The starting design was an antibody Fv set against a DUF4399 domain-containing protein from unclassified Gemmatimonadaceae, with both chains touching the target. All structures and outcomes here are in silico predictions, and no binding was measured.

Target: MPIRFLAAALLAVVSAAPTLRAQATPAQTPAPEISIREPRDGATVPRTFTVVFGLKNWGVAPASVNFPRTGHFHILINTDAGAPGTLIPADSLHRHFGTGAIETTLTLAPGTYTLRAVLGDHEHKVISRELVSAPIRITVR

Starting design: VH: QVQLQQSGDDLVKPGASVKLSCKASGYTFTIYFMDWIKQRPGQGLEWIGRIDPASGKTYYNEIFKGKATLTVDISSSTAYIQLSSLSSEDSAVYFCARASYDDFSLDYWGQGTSVTVSS VL: DIQMTQSPASLSASVGETVTITCRTSGDLGVFVAWYQQKQGKSPQLLVYNTDLLADGVPSRFSGSGSVTQYTLKISSLQPEDFGNYYCQHYKKYPLTFGGGTKVEIK

Predicted starting complex, target first:
């Protein structure tokens, strides 16, 4: 046992505060939150419109940047995300924003759509279900 | 400025393989797809496939499966196409083109590499 | 696979005329159509994406339109630099396919 820890343990037996400080448990990580801030649920938008993302307790990084607790936004159109660790497809229903942008422009044909924001990791894989937003419904006119 | 610089033209024998390169500059290589397109002399454009440099995931036109293999080297920002078992039908210009992640259009193209297959 | 049938295969027009190129498709493409110009001996260049959005630097005499299974590229007031080949392409789903091309020639 290092002399410093023995001294802290002895002081902790004599003093309760050092023993509480000596515990090296991992810090509790706040749960991440993800949202689509614009458009609002139920909005009517033109064919080309701005999407603004929201993110709490997670960082944004470009695609292929492998850094802990980071990812980049995807938009899912009329579909849900897969399980964590699955690749997010790259097609008309799954749009990628690999620059790390937190705002983007989307173009859709007129109609009614459900949109979800999803955070993908450096390889475009679903990070967690907590990083899949609640859906919004929009009308494109 | 975005630039896709392709390898030089190639003259190859039937049955051989060739590996063509496309070196990207002026943007972050891993945040766009790279597509490959074939154009036979005097003919239209034919989509070969797509590679996502971030994941290595490939998408192929079925008619090129077994003919073409797409790869990337992230460290050199270079995409590759390998064409195997070459025949006269493979004589063409091969383009690389960058695809935007969010709208999938091909916004920047390489200059093309001409492959000629002759005995 | 979604087929794109491009027409006409060729056309002749004078400078200043308006020309129209059409792609008919075997399936609903939504907005996922692009148009490319290829001049002789050159690489294709993006003109229009998402049906009707002009790529950067493309003159406003080019316009795209269409929906579902019919898409159109229009060139108003044709200029000498507009002669060449034009291709539509879809990116709705894999595989991506191109139209057969339209050669625009000077009359």
């Amino acid at each position: 046992m290092p002399i410093r820890f023995l001294a802290a343990a002895l002081l902790a037996v004599v003093s309760a505060a050092p023993t509480l400080r000596a515990q090296a448990t991992p810090a509790q990580t706040p749960a991440p939150e993800i949202s689509i801030r614009e458009p609002r649920d139920g909005a009517t938008v033109p064919r080309t419109f701005t999407v603004v993302f929201g993110l709490k307790n997670w960082g944004v990084a470009p695609a292929s940047v492998n850094f802990p607790r980071t990812g980049h936004f995807h938009i899912l159109i009329n579909t849900d995300a897969g399980a964590p660790g699955t690749l997010i497809p790259a097609d008309s229903l799954h749009r990628h924003f690999g620059t790390g942008a937190i705002e983007t422009t989307l173009t859709l044909a007129p109609g009614t759509y459900t949109l979800r924001a999803v955070l993908g990791d450096h390889e475009h894989k679903v990070i967690s279900r907590e990083l899949v937003s609640a859906p919004i419904r929009i009308t494109v006119r | 400025q975005v630039q896709l610089q392709q390898s030089g033209d190639d003259l190859v024998k039937p049955g051989a393989s060739v590996k063509l390169s496309c070196k990207a500059s002026g943007y972050t290589f891993t945040i766009y797809f790279m597509d490959w397109i074939k154009q036979r002399p005097g003919q239209g454009l034919e989509w070969i496939g797509r590679i996502d440099p971030a994941s290595g995931k490939t998408y192929y036109n079925e008619i090129f499966k077994g003919k073409a293999t797409l790869t990337v080297d992230i460290s050199s920002s270079t995409a590759y196409i390998q064409l195997s078992s070459l025949s006269s039908e493979d004589s063409a210009v091969y383009f690389c083109a960058r695809a935007s992640y969010d709208d999938f259009s091909l916004d920047y193209w390489g200059q093309g590499t001409s492959v000629t297959v002759s005995s | 696979d979604i087929q794109m049938t491009q027409s006409p295969a060729s056309l002749s027009a004078s400078v200043g005329e308006t020309v129209t190129i059409t792609c008919r498709t075997s399936g609903d493409l939504g907005v996922f159509v692009a148009w490319y110009q290829q001049k002789q001996g050159k690489s294709p260049q993006l003109l229009v994406y998402n049906t009707d959005l002009l790529a950067d630097g493309v003159p406003s005499r080019f316009s795209g339109s269409g929906s579902v299974t019919q898409y159109t590229l229009k060139i108003s007031s044709l200029q000498p630099e507009d002669f060449g080949n034009y291709y539509c392409q879809h990116y709705k789903k894999y595989p991506l396919t191109f139209g057969g091309g339209t050669k625009v020639e000077i009359k």

Numbering runs sequentially along each chain. The heavy chain lay over target His96, His124 and the neighboring loops. The light chain covered target Thr107 to Ala109 and formed a salt bridge with Arg47. Both gripped the target's Ala90 to Ser92 loop.

## Round 1

Heavy I31D replaced a CDR-H1 isoleucine that rested against target Ala63, Gly98 and Thr99. It was predicted to destabilize the complex severely, and no reliable pose emerged. These small, uncharged neighbors probably offered little to repay a carboxylate for shedding its water.

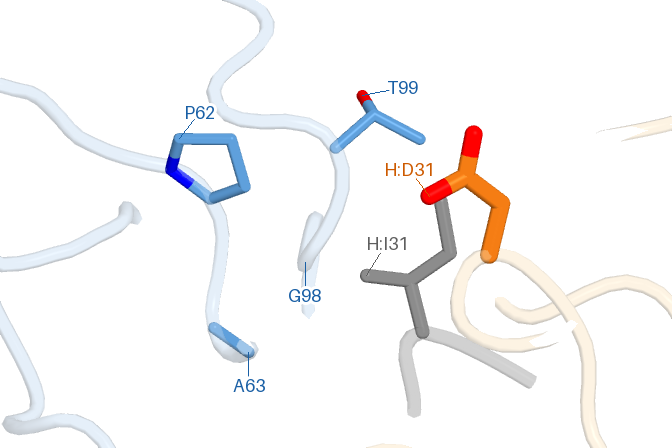
Heavy I31D beside target Ala63, Gly98 and Thr99, with the old side chain gray, the new one orange and target residues blue. Throughout, dashed lines are the polar contacts of just the one model drawn; the text counts only contacts that most of the models share.

## Round 2

Heavy F104V changed the CDR-H3 ring lying against target Ala90 and Asp91. The variant underperformed badly in silico and could not be placed with confidence. Valine is also hydrophobic, but was probably too short to cover this loop.

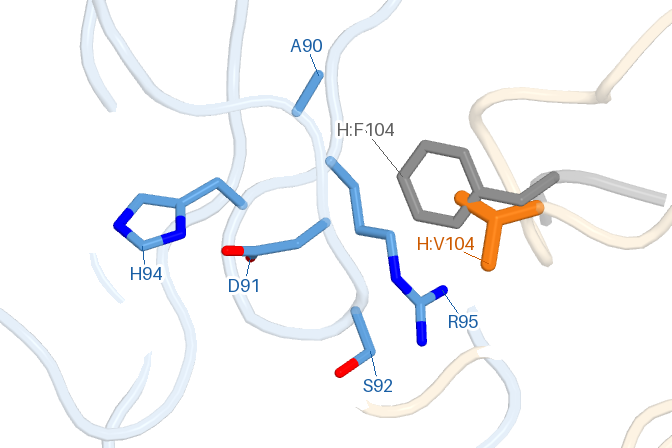
Heavy F104V near target Ala90, Asp91 and Arg95.

## Round 3

Light G30A added a methyl group to a CDR-L1 residue that only grazed target Ala109. This was expected to be a weaker binder, and its pose was uncertain. So faint a contact does not explain the loss.

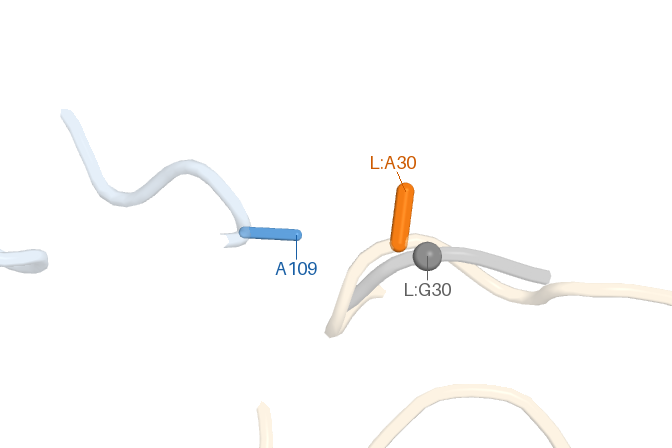
Light G30A beside target Ala109.

## Round 4

Heavy Y101L came with light F32A/N50G. Heavy Tyr101 had contacted target His96, Gly98 and His124, hydrogen bonding to the last. Light Phe32 had met target Ser92 and Arg95, and light Asn50 had met Thr107.

The trio fell far below the starting design in silico, with no dependable pose. Shrinking three contact residues may have removed too much surface, though none could be blamed individually.

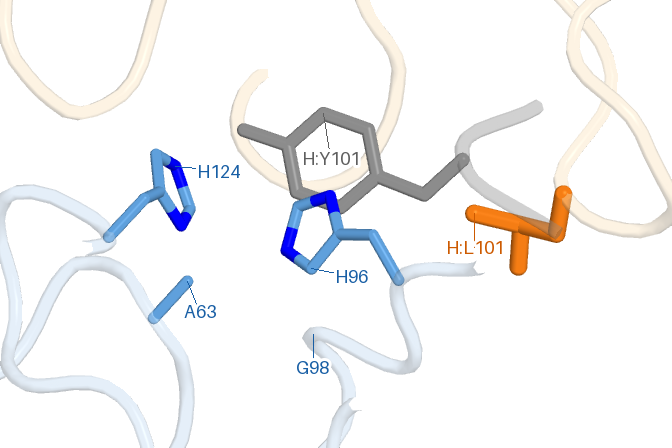
Heavy Y101L among target His96, Gly98 and His124.

## Round 5

Heavy Y101S alone replaced that tyrosine, which spanned target His96, Gly98 and His124, with a small polar residue. It was predicted to stabilize the complex and became the running best.

Heavy Ser101 merely brushed target His96, while heavy Phe33 gained a contact with that histidine. The tyrosine may have been crowding the site, so that removing it let a neighbor settle in. A residue with many contacts is not necessarily helping.

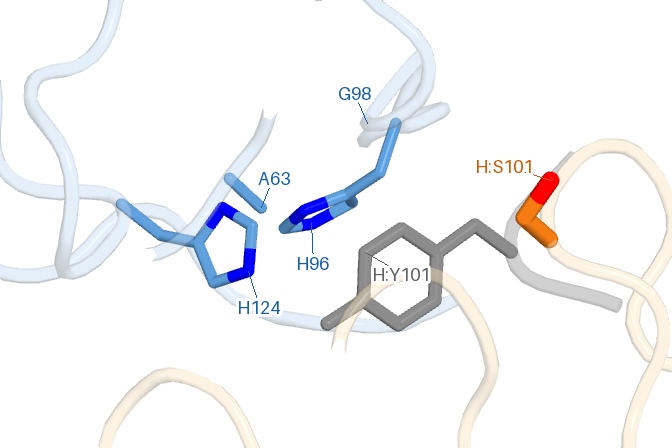
Heavy Y101S with target His96, Gly98 and His124.

## Round 6

Heavy I31D/A54S was combined with light G30E. In the running best, heavy Ile31 touched target Gly98 and Thr99, heavy Ala54 sat against His124, and light Gly30 skimmed Ala109.

A much weaker binder was expected, and no convincing pose was found. Asp31 was the natural suspect after round 1, but this combination did not isolate it.

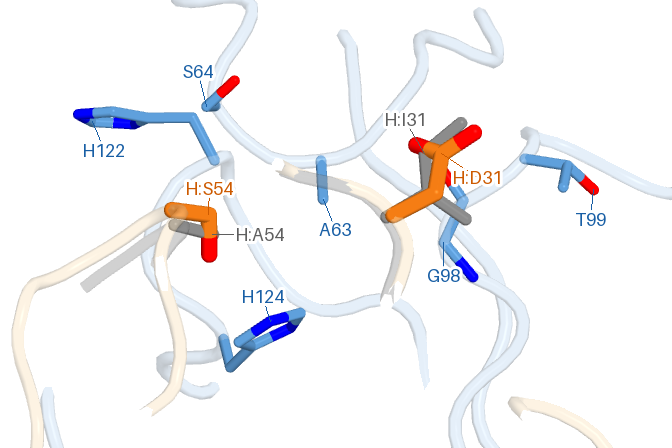
Heavy I31D/A54S laid onto the earlier pose, near target Gly98, Thr99 and His124.

## Round 7

Heavy S55K altered a CDR-H2 serine nestled against target Glu123. It strongly underperformed the running best in silico and left the pose unresolved. Lysine beside glutamate suggests a salt bridge, but the long side chain may not have fitted where serine already made contact.

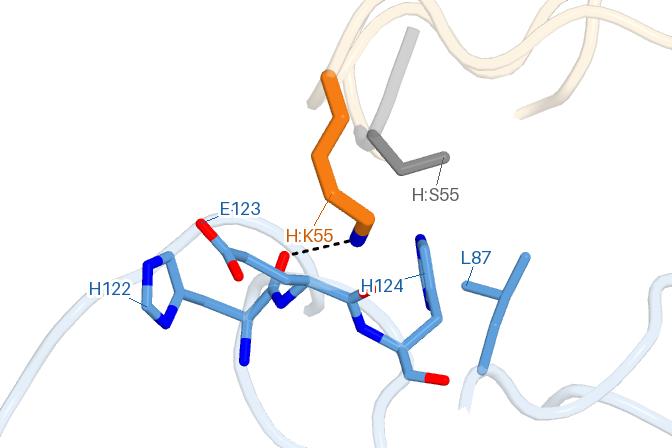
Heavy S55K near target His122, Glu123 and His124.

## Round 8

Light V31Y changed a valine that lay along target Thr107, Leu108 and Ala109. The prediction was a heavily destabilized complex without a trustworthy pose. A compact side chain probably suited this close approach, leaving little room for a ring.

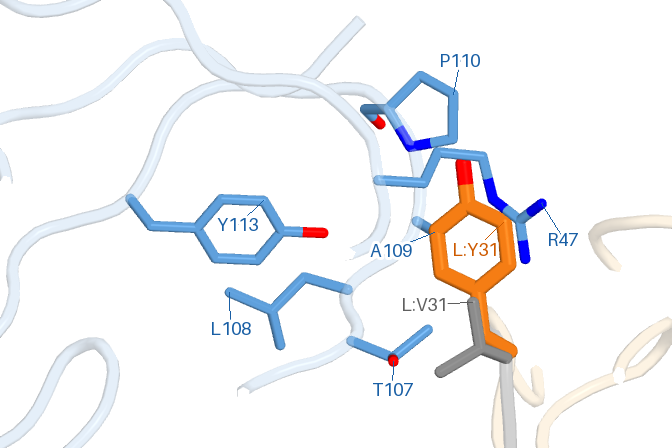
Light V31Y laid onto the earlier pose, by target Thr107, Leu108 and Ala109.

## Round 9

Heavy I31D was tried alone on the Ser101 background, where the isoleucine contacted target Gly98 and Thr99. The variant was expected to bind far more weakly and had no settled pose. Trimming CDR-H3 had apparently not made this patch hospitable to a charge.

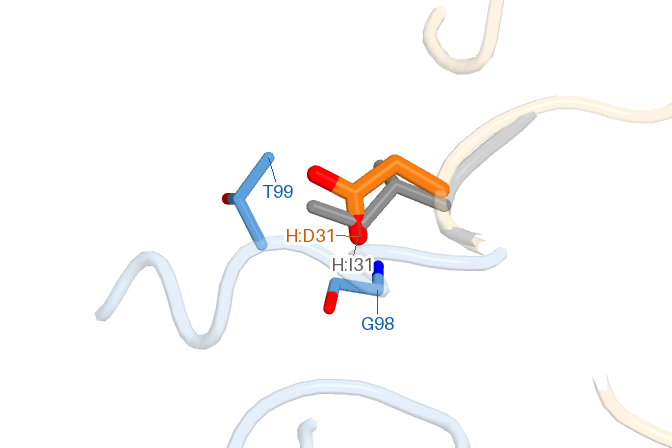
Heavy I31D laid onto the earlier pose, with target Gly98 and Thr99.

## Round 10

Light K92F replaced a CDR-L3 lysine whose backbone hydrogen bonded to target Ser92. It performed about the same in silico, so the running best kept lysine. Phenylalanine preserved the bond, which likely explains the tolerance: a main-chain contact can survive a very different side chain.

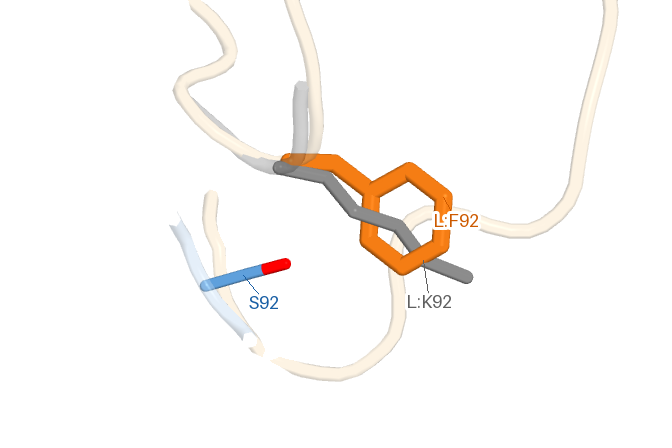
Light K92F beside target Ser92.

## Round 11

Heavy I31D/A54S was paired with light K92F. The original residues met target Gly98 and Thr99, His124, and Ser92, respectively. Together the mutations were predicted to destabilize the complex greatly, and the Fv found no clear placement. K92F had been neutral alone, whereas I31D alone had cost enough to plausibly account for this.

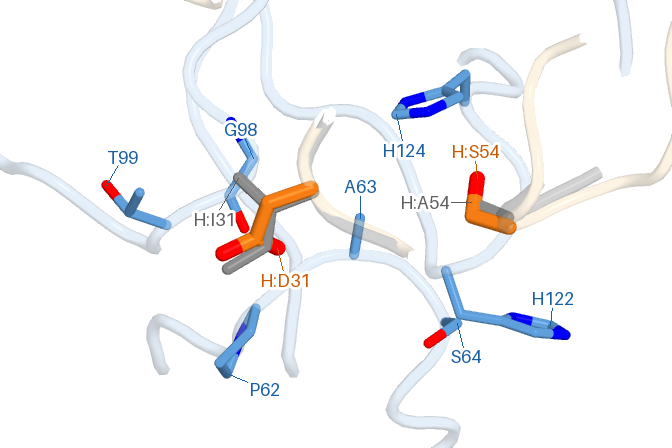
Heavy I31D/A54S laid onto the earlier pose, facing target Gly98, Thr99 and His124.

## Round 12

Heavy S55L accompanied light F32L/Y94I. Heavy Ser55 had touched target Glu123 and light Phe32 had touched Ser92, while light Tyr94 lay against Ala90 and hydrogen bonded to its backbone.

This set underperformed by a wide margin in silico, with no credible pose. Isoleucine cannot supply tyrosine's hydroxyl, and leucine may have crowded target Glu123, but the effects could not be separated.

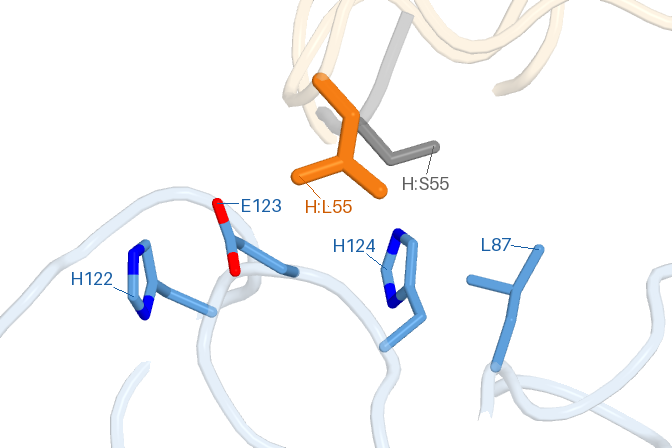
Heavy S55L near target Glu123 and His124.

## Round 13

Heavy R50I/S55R/F104W changed an arginine at the fringe of target Ala90, the serine against Glu123, and the phenylalanine over Ala90 and Asp91. The result was expected to be a far weaker binder, and its pose remained undetermined. Enlarging two residues already in contact may have overfilled the interface, though losing heavy Arg50 could also have mattered.

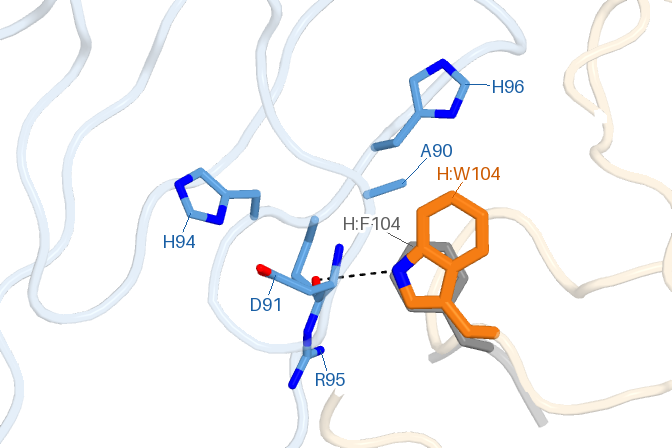
Heavy F104W by target Ala90, Asp91 and Arg95.

## Round 14

Light D52Q neutralized the CDR-L2 aspartate that formed a salt bridge with target Arg47. A large destabilization was predicted, with no reliable pose. Glutamine can hydrogen bond but is longer and uncharged, so the ion pair was probably an important anchor.

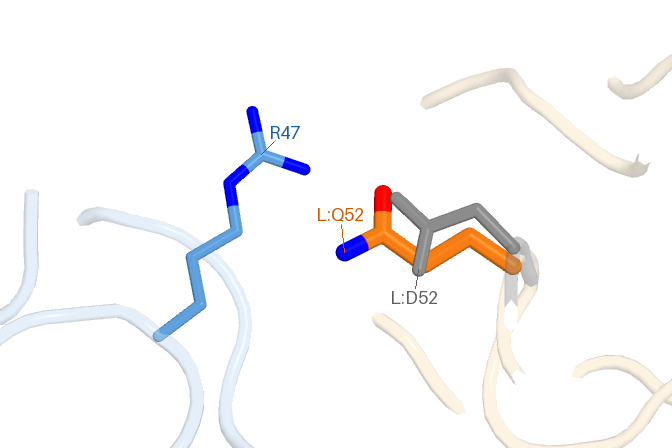
Light D52Q opposite target Arg47.

## Round 15

Heavy T30A/A54S was joined by light G30E. Heavy Thr30 had touched and hydrogen bonded to target Ser64, heavy Ala54 had rested on His124, and light Gly30 had hardly reached Ala109. The combination outperformed the running best in silico and took its place.

Heavy Ala30 gave up the bond to target Ser64, heavy Ser54 gained one to His124, and light Glu30 made fuller contact with Ala109. The gains may have outweighed the loss, but no single mutation can take credit. Round 6 had contained the same Ser54 and Glu30, with I31D in place of T30A, so a poor combination need not condemn all its members.

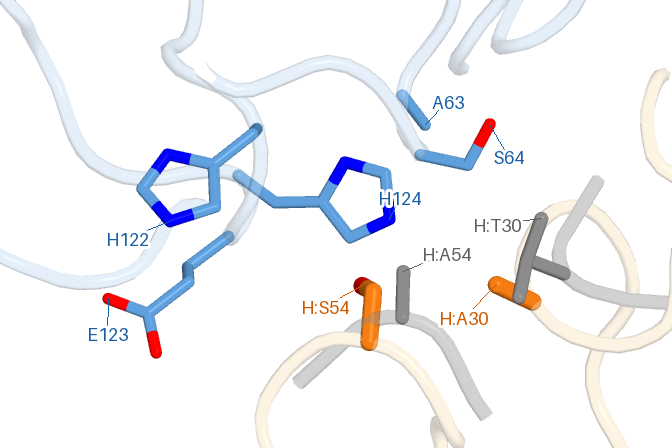
Heavy T30A/A54S with target Ser64 and His124.

## Round 16

Heavy I31D was made on the new running best, where isoleucine still covered target Gly98 and Thr99. It was expected to be a weaker binder.

This time there was a pose to inspect. Heavy Asp31 kept both contacts and hydrogen bonded to the backbone of target Ala63 and Ser64. Heavy Ser54 also bonded to the backbone of target His122, heavy Tyr32 reached Thr99, and light Phe32 reached Arg95. These additions apparently could not repay the cost of putting a charge where a hydrophobic side chain had been.

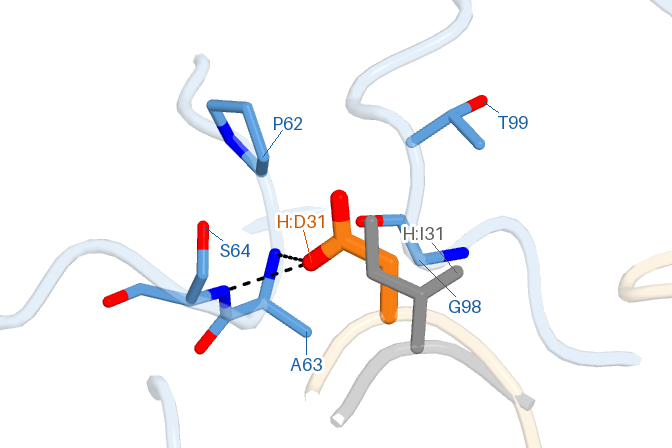
Heavy I31D among target Ala63, Ser64, Gly98 and Thr99.

## Round 17

Heavy I31D/L106M came with light L96Y. Heavy Ile31 contacted target Gly98 and Thr99, while neither leucine touched the target consistently. The variant was predicted to destabilize the complex substantially.

Heavy Asp31 kept those contacts and hydrogen bonded to target Ser64. Heavy Tyr32 and light Phe32 gained contacts as in round 16, but heavy Asp102 lost its backbone bond to target Arg95. Heavy Met106 and light Tyr96 made no lasting target contact, so one or both may have deepened the loss indirectly by shifting CDR-H3.

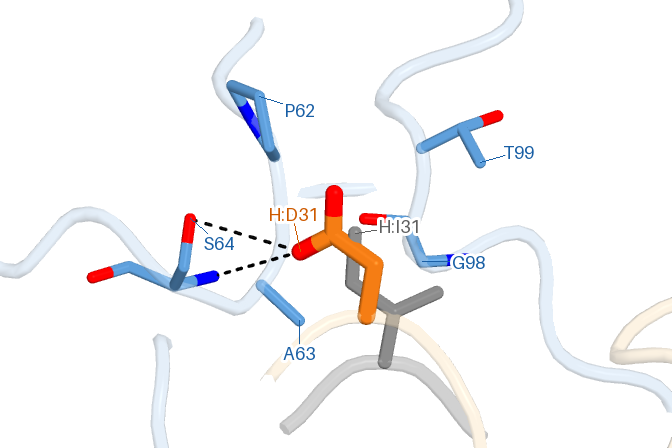
Heavy I31D beside target Ser64, Gly98 and Thr99.

## The final design

The best design came from round 15 and carried heavy T30A/A54S/Y101S with light G30E. It far outperformed the starting design in silico, although its predicted interface was only moderately confident.

Final design: VH: QVQLQQSGDDLVKPGASVKLSCKASGYTFAIYFMDWIKQRPGQGLEWIGRIDPSSGKTYYNEIFKGKATLTVDISSSTAYIQLSSLSSEDSAVYFCARASSDDFSLDYWGQGTSVTVSS VL: DIQMTQSPASLSASVGETVTITCRTSGDLEVFVAWYQQKQGKSPQLLVYNTDLLADGVPSRFSGSGSVTQYTLKISSLQPEDFGNYYCQHYKKYPLTFGGGTKVEIK

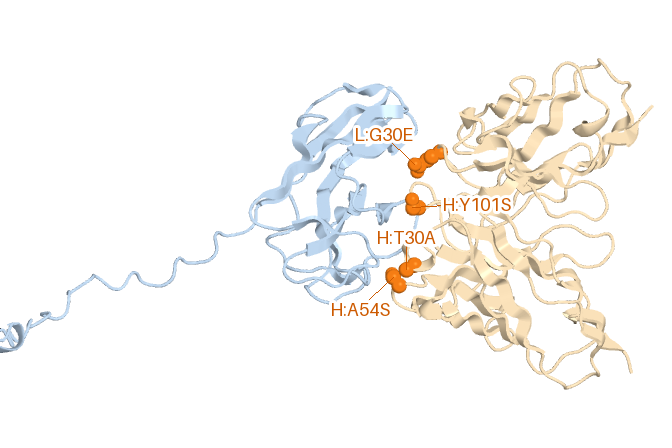
The whole final complex, with the target pale blue, the binder pale orange and side chains that differ from the start as orange spheres.

## What this target wants

The predictions favored keeping hydrophobic heavy Ile31 over target Gly98 and Thr99, aromatic heavy Phe104 over Ala90 and Asp91, compact light Val31 along Thr107 to Ala109, and acidic light Asp52 opposite Arg47. Near target His96 and Glu123, they favored small serines at heavy 101 and 55.

Heavy Ser54 at target His124 and light Glu30 at Ala109 were supported only as a set with heavy Ala30. Heavy Phe33 and Tyr59 and light Tyr94 also surrounded target Ala90, though none was tested alone. Light 92, which bonded through its backbone, accepted either lysine or phenylalanine.

The predictions disfavored aspartate at heavy 31 on every background, even when it added hydrogen bonds. They also argued against bulk at heavy 55 or light 31, shrinking heavy Phe104 to valine, and giving up the salt bridge to target Arg47.